Substitutions in a minibinder against Mobilization protein C

The binder covers a largely helical surface of Mobilization protein C from Moraxellaceae. Methionines, leucines, isoleucines, valines and a tryptophan make much of this surface hydrophobic, with lysines and a few uncharged polar residues alongside. The binder is a 94-residue miniprotein that meets it mainly through its first two helices.

Target sequence: MATVEQKIAQKEAELARLKEKKRKLENAQKIVIGGMMLSMAKGNPIVSKKLLDWINEHVDRKTDLNRLESVIDELQKTASSQPSQPQQPVNQLGGQYGH

Starting binder: SNPFAAFRFAAELIRSAQSPAEARKMTQQALAALIGYIRFTLENAEPDDKEEIRRHLEKVERVHAAGNATVEDFERLVREMEAISNEIERRAAQ

Predicted starting complex, target first:
Amino acid sequence: MATVEQKIAQKEAELARLKEKKRKLENAQKIVIGGMMLSMAKGNPIVSKKLLDWINEHVDRKTDLNRLESVIDELQKTASSQPSQPQQPVNQLGGQYGH
Amino acid sequence: SNPFAAFRFAAELIRSAQSPAEARKMTQQALAALIGYIRFTLENAEPDDKEEIRRHLEKVERVHAAGNATVEDFERLVREMEAISNEIERRAAQ
Repeated sequence: MATVEQKIAQKEAELARLKEKKRKLENAQKIVIGGMMLSMAKGNPIVSKKLLDWINEHVDRKTDLNRLESVIDELQKTASSQPSQPQQPVNQLGGQYGH
Repeated sequence: SNPFAAFRFAAELIRSAQSPAEARKMTQQALAALIGYIRFTLENAEPDDKEEIRRHLEKVERVHAAGNATVEDFERLVREMEAISNEIERRAAQ
């Protein structure tokens, strides 16, 4: 027969197990979501800039930012690689008058 | 943090696509990520909750396989999964 103290210990162990399961689920979810966003940003300056802003807004810990350093560098390079767009073609004042 | 907020942000990213073809590719990537999320959720769900989650997973997998989803389709599937998750958590807290 379980004593009251044994029943308390059993409930505490179950809570710890549930917390660990939740933590593992949350970590797996972050990996999947992060991979998606990096894939979307690849080669897209606008998405890369938006993802950088998102990281800066939601990633608070310096250790996490340090771990993301190479990712952030890559996103910054992509964000800087495109001229301001979108713009529709327009006649430019003083444009080229070549044949 | 809230994974559904991240999926809603992904929809914002899709709307920043530079072409319809890029939007379709990004939507397929977002659907694949949602499938992965639902699969992890299913693996860790209580037995009584698994069928509801599995049914939604199959729906998202069909939409992904069809290859023609819009960002609005993706957003709807995200909202439906969020509703399922909220209901499951509400029942577990009782």

All structures and outcomes here are computational predictions assessed at the interface, and none is a measurement. Each design makes substitutions in the reference, the best binder so far, which is initially the starting sequence.

Design 1 is F9D/A30G. Binder Phe9, in helix 1, rests against target Met37, Lys50, Leu51 and Trp54, while Ala30, in helix 2, grazes target Met36 and Met40. The pair is predicted to make the binder bind much worse. No reliable complex emerges. A charged aspartate probably suits this hydrophobic patch poorly, though glycine may also loosen helix 2.

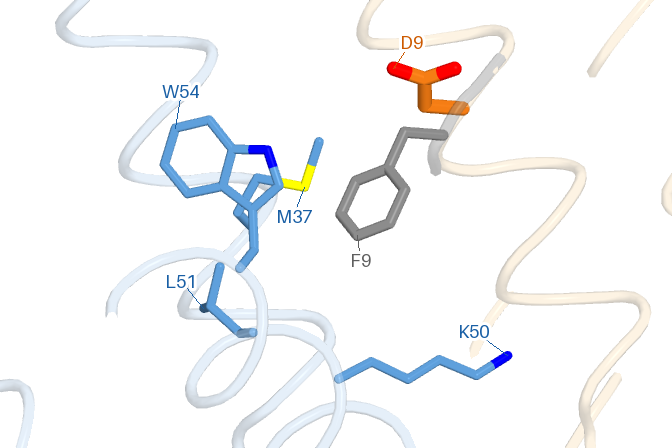
F9D beside target Met37, Lys50, Leu51 and Trp54, with the old side chain gray, the new one orange and target residues blue. Only one of the repeated predictions is pictured each time, with dashes for its possible hydrogen bonds; the description keeps to bonds found in a majority of the models.

Design 2 is Q18F/M26S. Binder Gln18, in the loop between the two helices, touches target Asn44, and Met26, in helix 2, lies against target Met40. The likely effect is that modelled binding gets weaker. The binder's placement is uncertain, but serine plausibly offers target Met40 too little nonpolar surface.

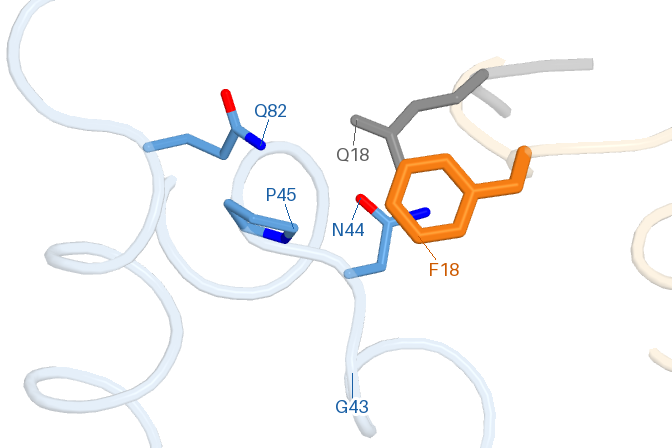
Q18F with target Gly43, Asn44, Pro45 and Gln82.

Design 3, Q18M/Q29H, replaces binder Gln18, next to target Asn44, and binder Gln29, which meets target Ser39 from helix 2. The calculations indicate that this strongly disfavors complex formation. They yield no dependable contacts, so the cause remains open.

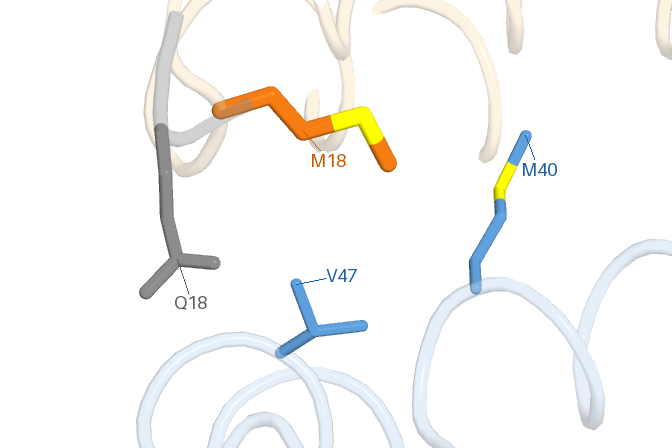
Q18M with target Met40 and Val47, the old binder superimposed on the new pose.

Design 4 is A33W. Binder Ala33, in helix 2, sets its methyl group against target Met36. The substitution is predicted to make binding much worse. The complex is poorly defined, and a reasonable inference is that an indole ring cannot fit where the helices approach so closely.

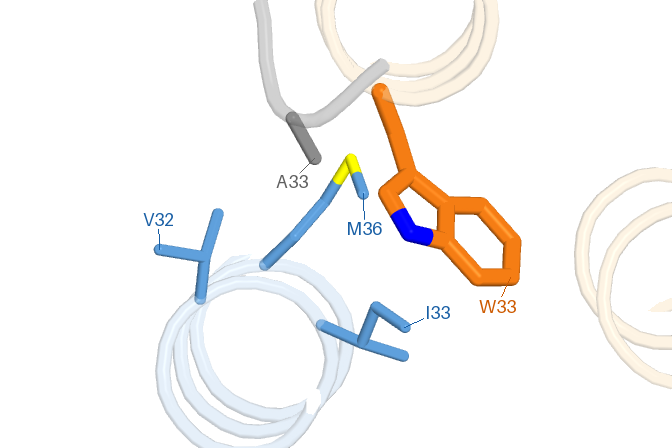
A33W with target Val32, Ile33 and Met36.

Design 5, F9W, enlarges the binder ring that contacts target Met37, Lys50, Leu51 and Trp54. The expected effect is weaker binding. There is no trustworthy pose to inspect, but since tryptophan is also aromatic, the patch seems to select for size and shape as well.

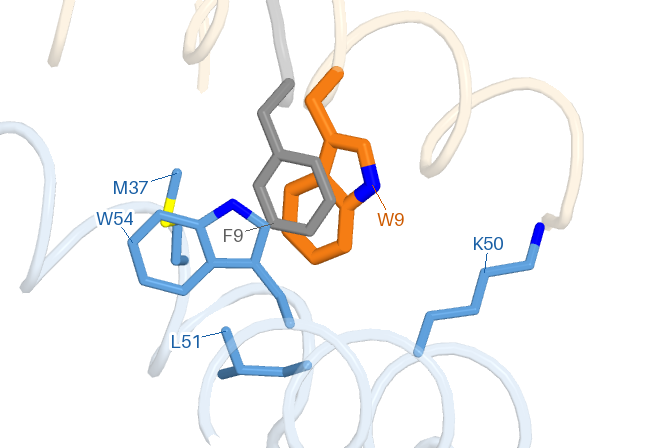
F9W with target Met37, Lys50, Leu51 and Trp54.

Design 6 is A30F/F40H, both in helix 2. Binder Ala30 lightly touches target Met36 and Met40, and binder Phe40 covers target Leu25 and Ala28. By calculation, the pair strongly disfavors complex formation. The binder finds no clear position. Crowding at position 30 or a more polar ring at 40 could be responsible.

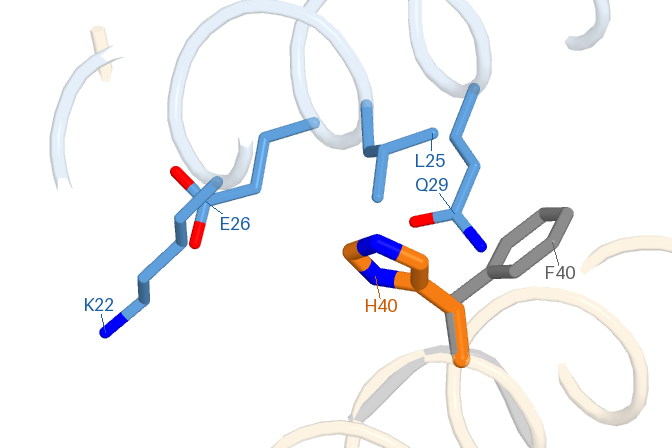
F40H with target Lys22, Leu25, Glu26 and Gln29, the old binder superimposed on the new pose.

Design 7 is E12W/M26I. Binder Glu12, in helix 1, just reaches target Lys50, and binder Met26 leans on target Met40. In the prediction, these make the binder bind far worse. The geometry is unresolved. Tryptophan may be too bulky at the rim, or beta-branched isoleucine may fit badly against the target's methionine.

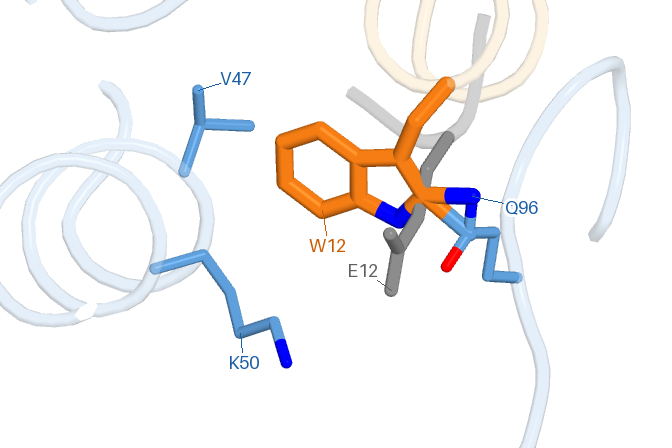
E12W with target Val47, Lys50 and Gln96.

Design 8 is F9W/N44Q. Binder Phe9 occupies the patch around target Trp54, and binder Asn44, in helix 2, contacts target Lys21 and shares a backbone hydrogen bond with it. Predicted binding gets much weaker. No convincing pose results. The drop exceeds that of F9W alone, suggesting that the longer amide adds a cost in this background.

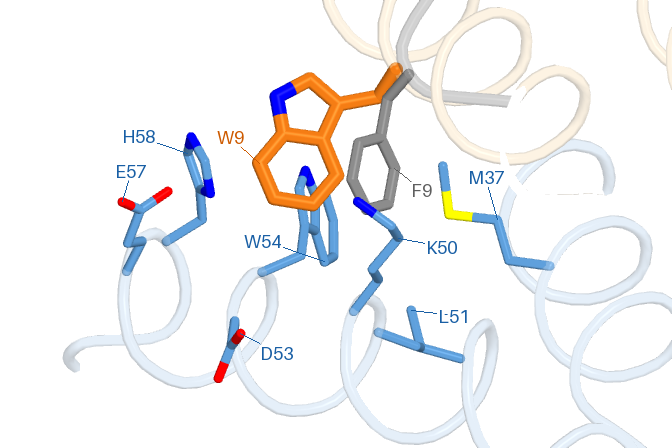
F9W with target residues including Met37, Lys50, Leu51 and Trp54.

Design 9, A33Y, puts a phenol ring where binder Ala33 meets target Met36. The calculations indicate that it disfavors complex formation. The new contacts cannot be read with confidence, but as with tryptophan, lack of room is the likely reason.

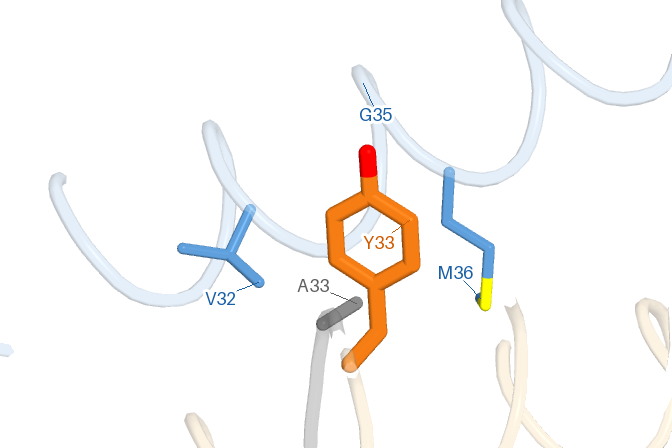
A33Y with target Val32, Gly35 and Met36.

Design 10 is F9I/E46W. Binder Phe9 sits among target Met37, Lys50, Leu51 and Trp54, and Glu46, in a binder loop, brushes target Lys21. The pair is predicted to make binding worse. The binding mode is uncertain. Isoleucine may fail to fill the space of a flat ring, although the tryptophan's share cannot be separated.

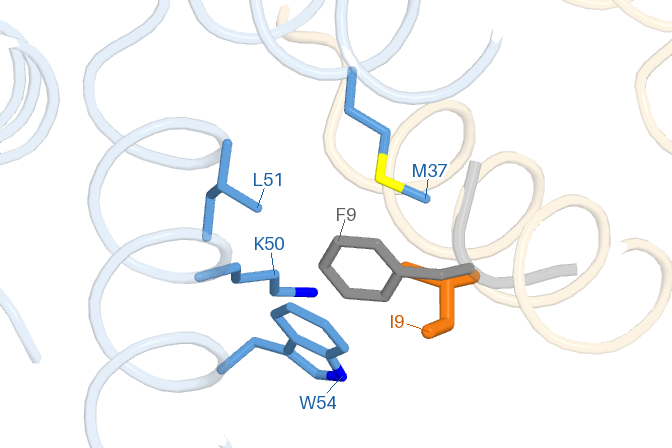
F9I with target Met37, Lys50, Leu51 and Trp54.

Design 11 is E12N/A33G. Binder Glu12 skims target Lys50, and binder Ala33 presses on target Met36. The expected effect is stronger binding, and this design becomes the reference. Binder Asn12 still only skims target Lys50, while Gly33 lightly meets target Val32 and Met36. Elsewhere, binder Gln18 trades target Asn44 for Ile46, binder Met26 gains target Val47, and binder Gln29 gains target Met40. Glycine usually costs helix stability, but here losing a methyl may let the helices settle together. That fits both results with large rings at 33, though E12N may also contribute.

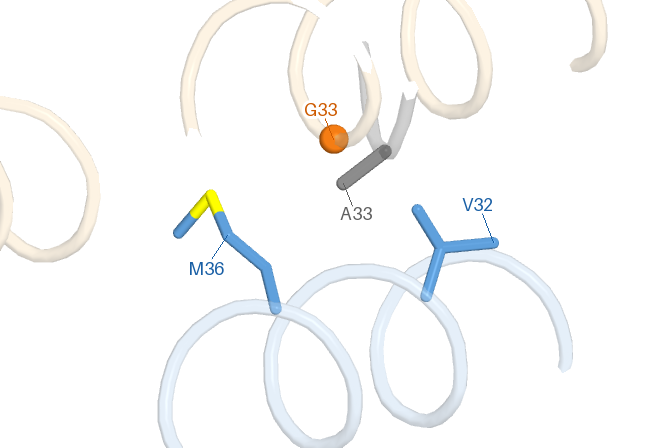
A33G with target Val32 and Met36.

Design 12 is P3I/F9M, both in helix 1. In the reference, Pro3 has marginal contact with target Ile33, and Phe9 rests on target Met37, Leu51 and Trp54. The pair is calculated to disfavor complex formation strongly. No credible arrangement appears. Flexible methionine may replace a rigid ring poorly, and losing proline near the start of the helix could also matter.

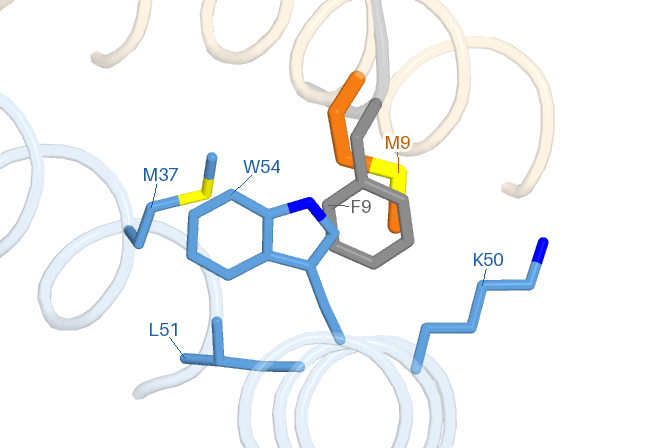
F9M with target Met37, Lys50, Leu51 and Trp54.

Design 13 is F40L. In the reference, Phe40 spreads over target Leu25, Ala28, Gln29 and Val32. The substitution is predicted to make the binder bind better, and it joins the reference. Binder Leu40 keeps only target Ala28 and Gln29, so the contacts alone do not explain the gain. A smaller, helix-friendly side chain that stays nonpolar may sit there with less strain.

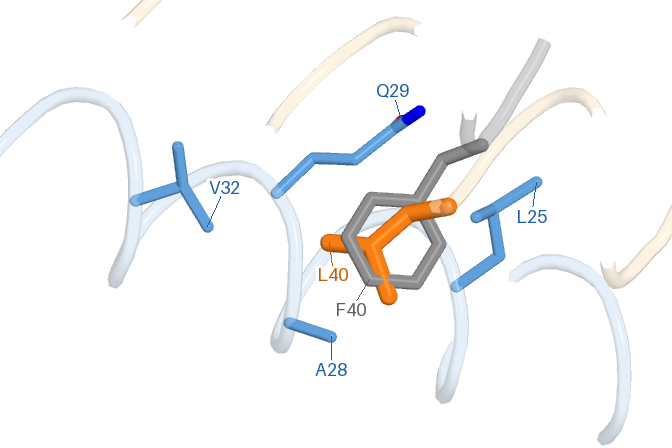
F40L with target Leu25, Ala28, Gln29 and Val32.

Design 14 is E22M/Y37G, both in helix 2. Binder Glu22 hydrogen bonds to target Asn44, and binder Tyr37 lies against target Gln29, sharing a backbone hydrogen bond with it. The likely effect is much weaker modelled binding. The binder cannot be placed reliably. Methionine lacks the carboxylate and glycine removes the ring while making the helix more flexible, so either could be the cause.

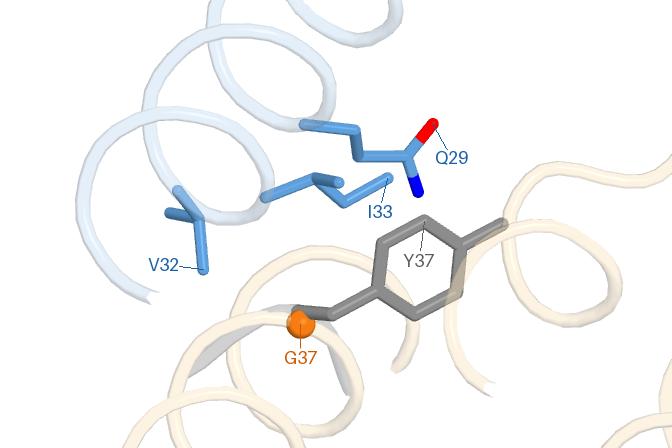
Y37G with target Gln29, Val32 and Ile33.

Design 15 is S16T/M26L. Binder Ser16, late in helix 1, touches target Lys50, and binder Met26 contacts target Met40 and Val47. The calculations indicate that the pair favors complex formation, and both enter the reference. Binder Thr16 keeps target Lys50 and adds Ile46, while Leu26 keeps both of the methionine's partners. Binder Ala30 and Asn44 now lie against target Met40 and Lys21, respectively, whereas binder Ile14 and Gln29 lose their packing with target Met40 and Ser39. Threonine's methyl probably extends the nonpolar surface, and leucine may fill its space with less flexibility to lose, but neither is tested alone.

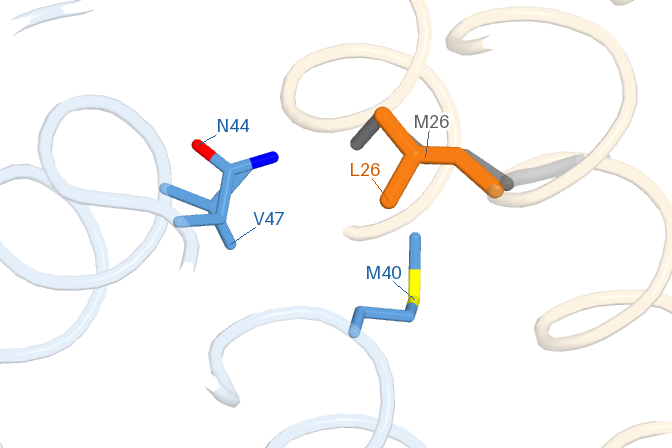
M26L with target Met40, Asn44 and Val47.

Design 16 is G36M/Y37S, both in helix 2. Binder Gly36 scarcely reaches target Val32, and binder Tyr37 rests on target Gln29. The pair is predicted to make binding worse, so the reference stands. Binder Met36 and Leu40 now contact target Val32, and binder Ser37 keeps the backbone hydrogen bond to target Gln29 while adding one between side chains. These gains may not repay the lost ring packing, or the new methionine may crowd the interface.

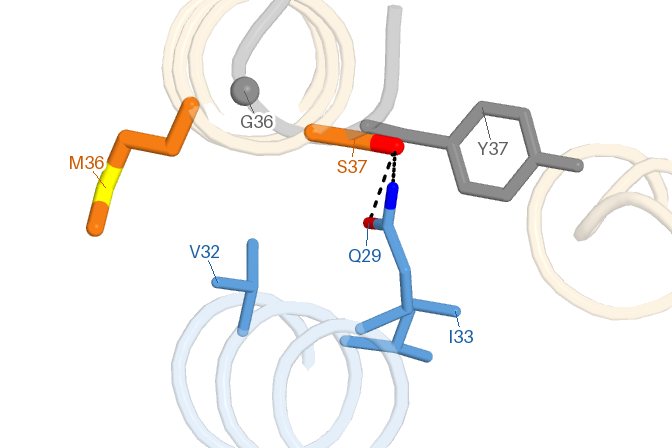
Y37S and G36M with target Gln29, Val32 and Ile33.

The best of the series is design 15, which carries E12N/S16T/M26L/A33G/F40L. It ranks far above the start in predicted binding, and its interface is modelled with confidence.

Final binder: SNPFAAFRFAANLIRTAQSPAEARKLTQQALAGLIGYIRLTLENAEPDDKEEIRRHLEKVERVHAAGNATVEDFERLVREMEAISNEIERRAAQ

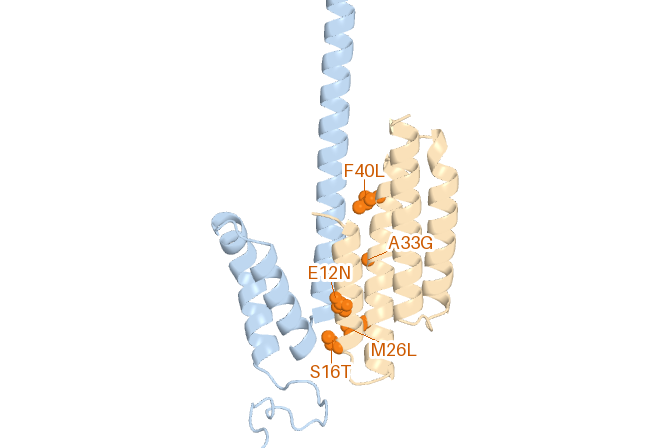
The whole final complex, with the target pale blue, the binder pale orange and side chains that differ from the start as orange spheres.

The predictions favor a closely fitted hydrophobic face of mostly modest side chains. On binder helix 1, they favor phenylalanine at 9 against target Met37, Leu51 and Trp54. Every design replacing it ranks lower, although only tryptophan is tested alone. Binder Ala6, Phe7, Ala10 and Leu13, which are never varied, cover target Ile33, Met36, Met40 and Val47, and threonine at 16 extends that face to target Ile46.

On binder helix 2, the favored pattern is leucine at 26 against target Met40 and Val47, small residues at 30 and 33 opposite target Met40 and Met36, and leucine at 40 against target Ala28 and Gln29. Only the gain from that last leucine is isolated. Polar contacts flank this core: binder Glu22 hydrogen bonds to target Asn44, binder Gln29 to the backbone of target Ser39, and binder Thr41 to target Gln29, which binder Tyr37 also covers.

The predictions argue most directly against large rings at binder position 33 and a larger ring at 9. Paired substitutions also suggest avoiding charge at 9, bulk at 30 and loss of the tyrosine at 37. On this surface, computed binding appears to follow fit more closely than side-chain size or added contacts.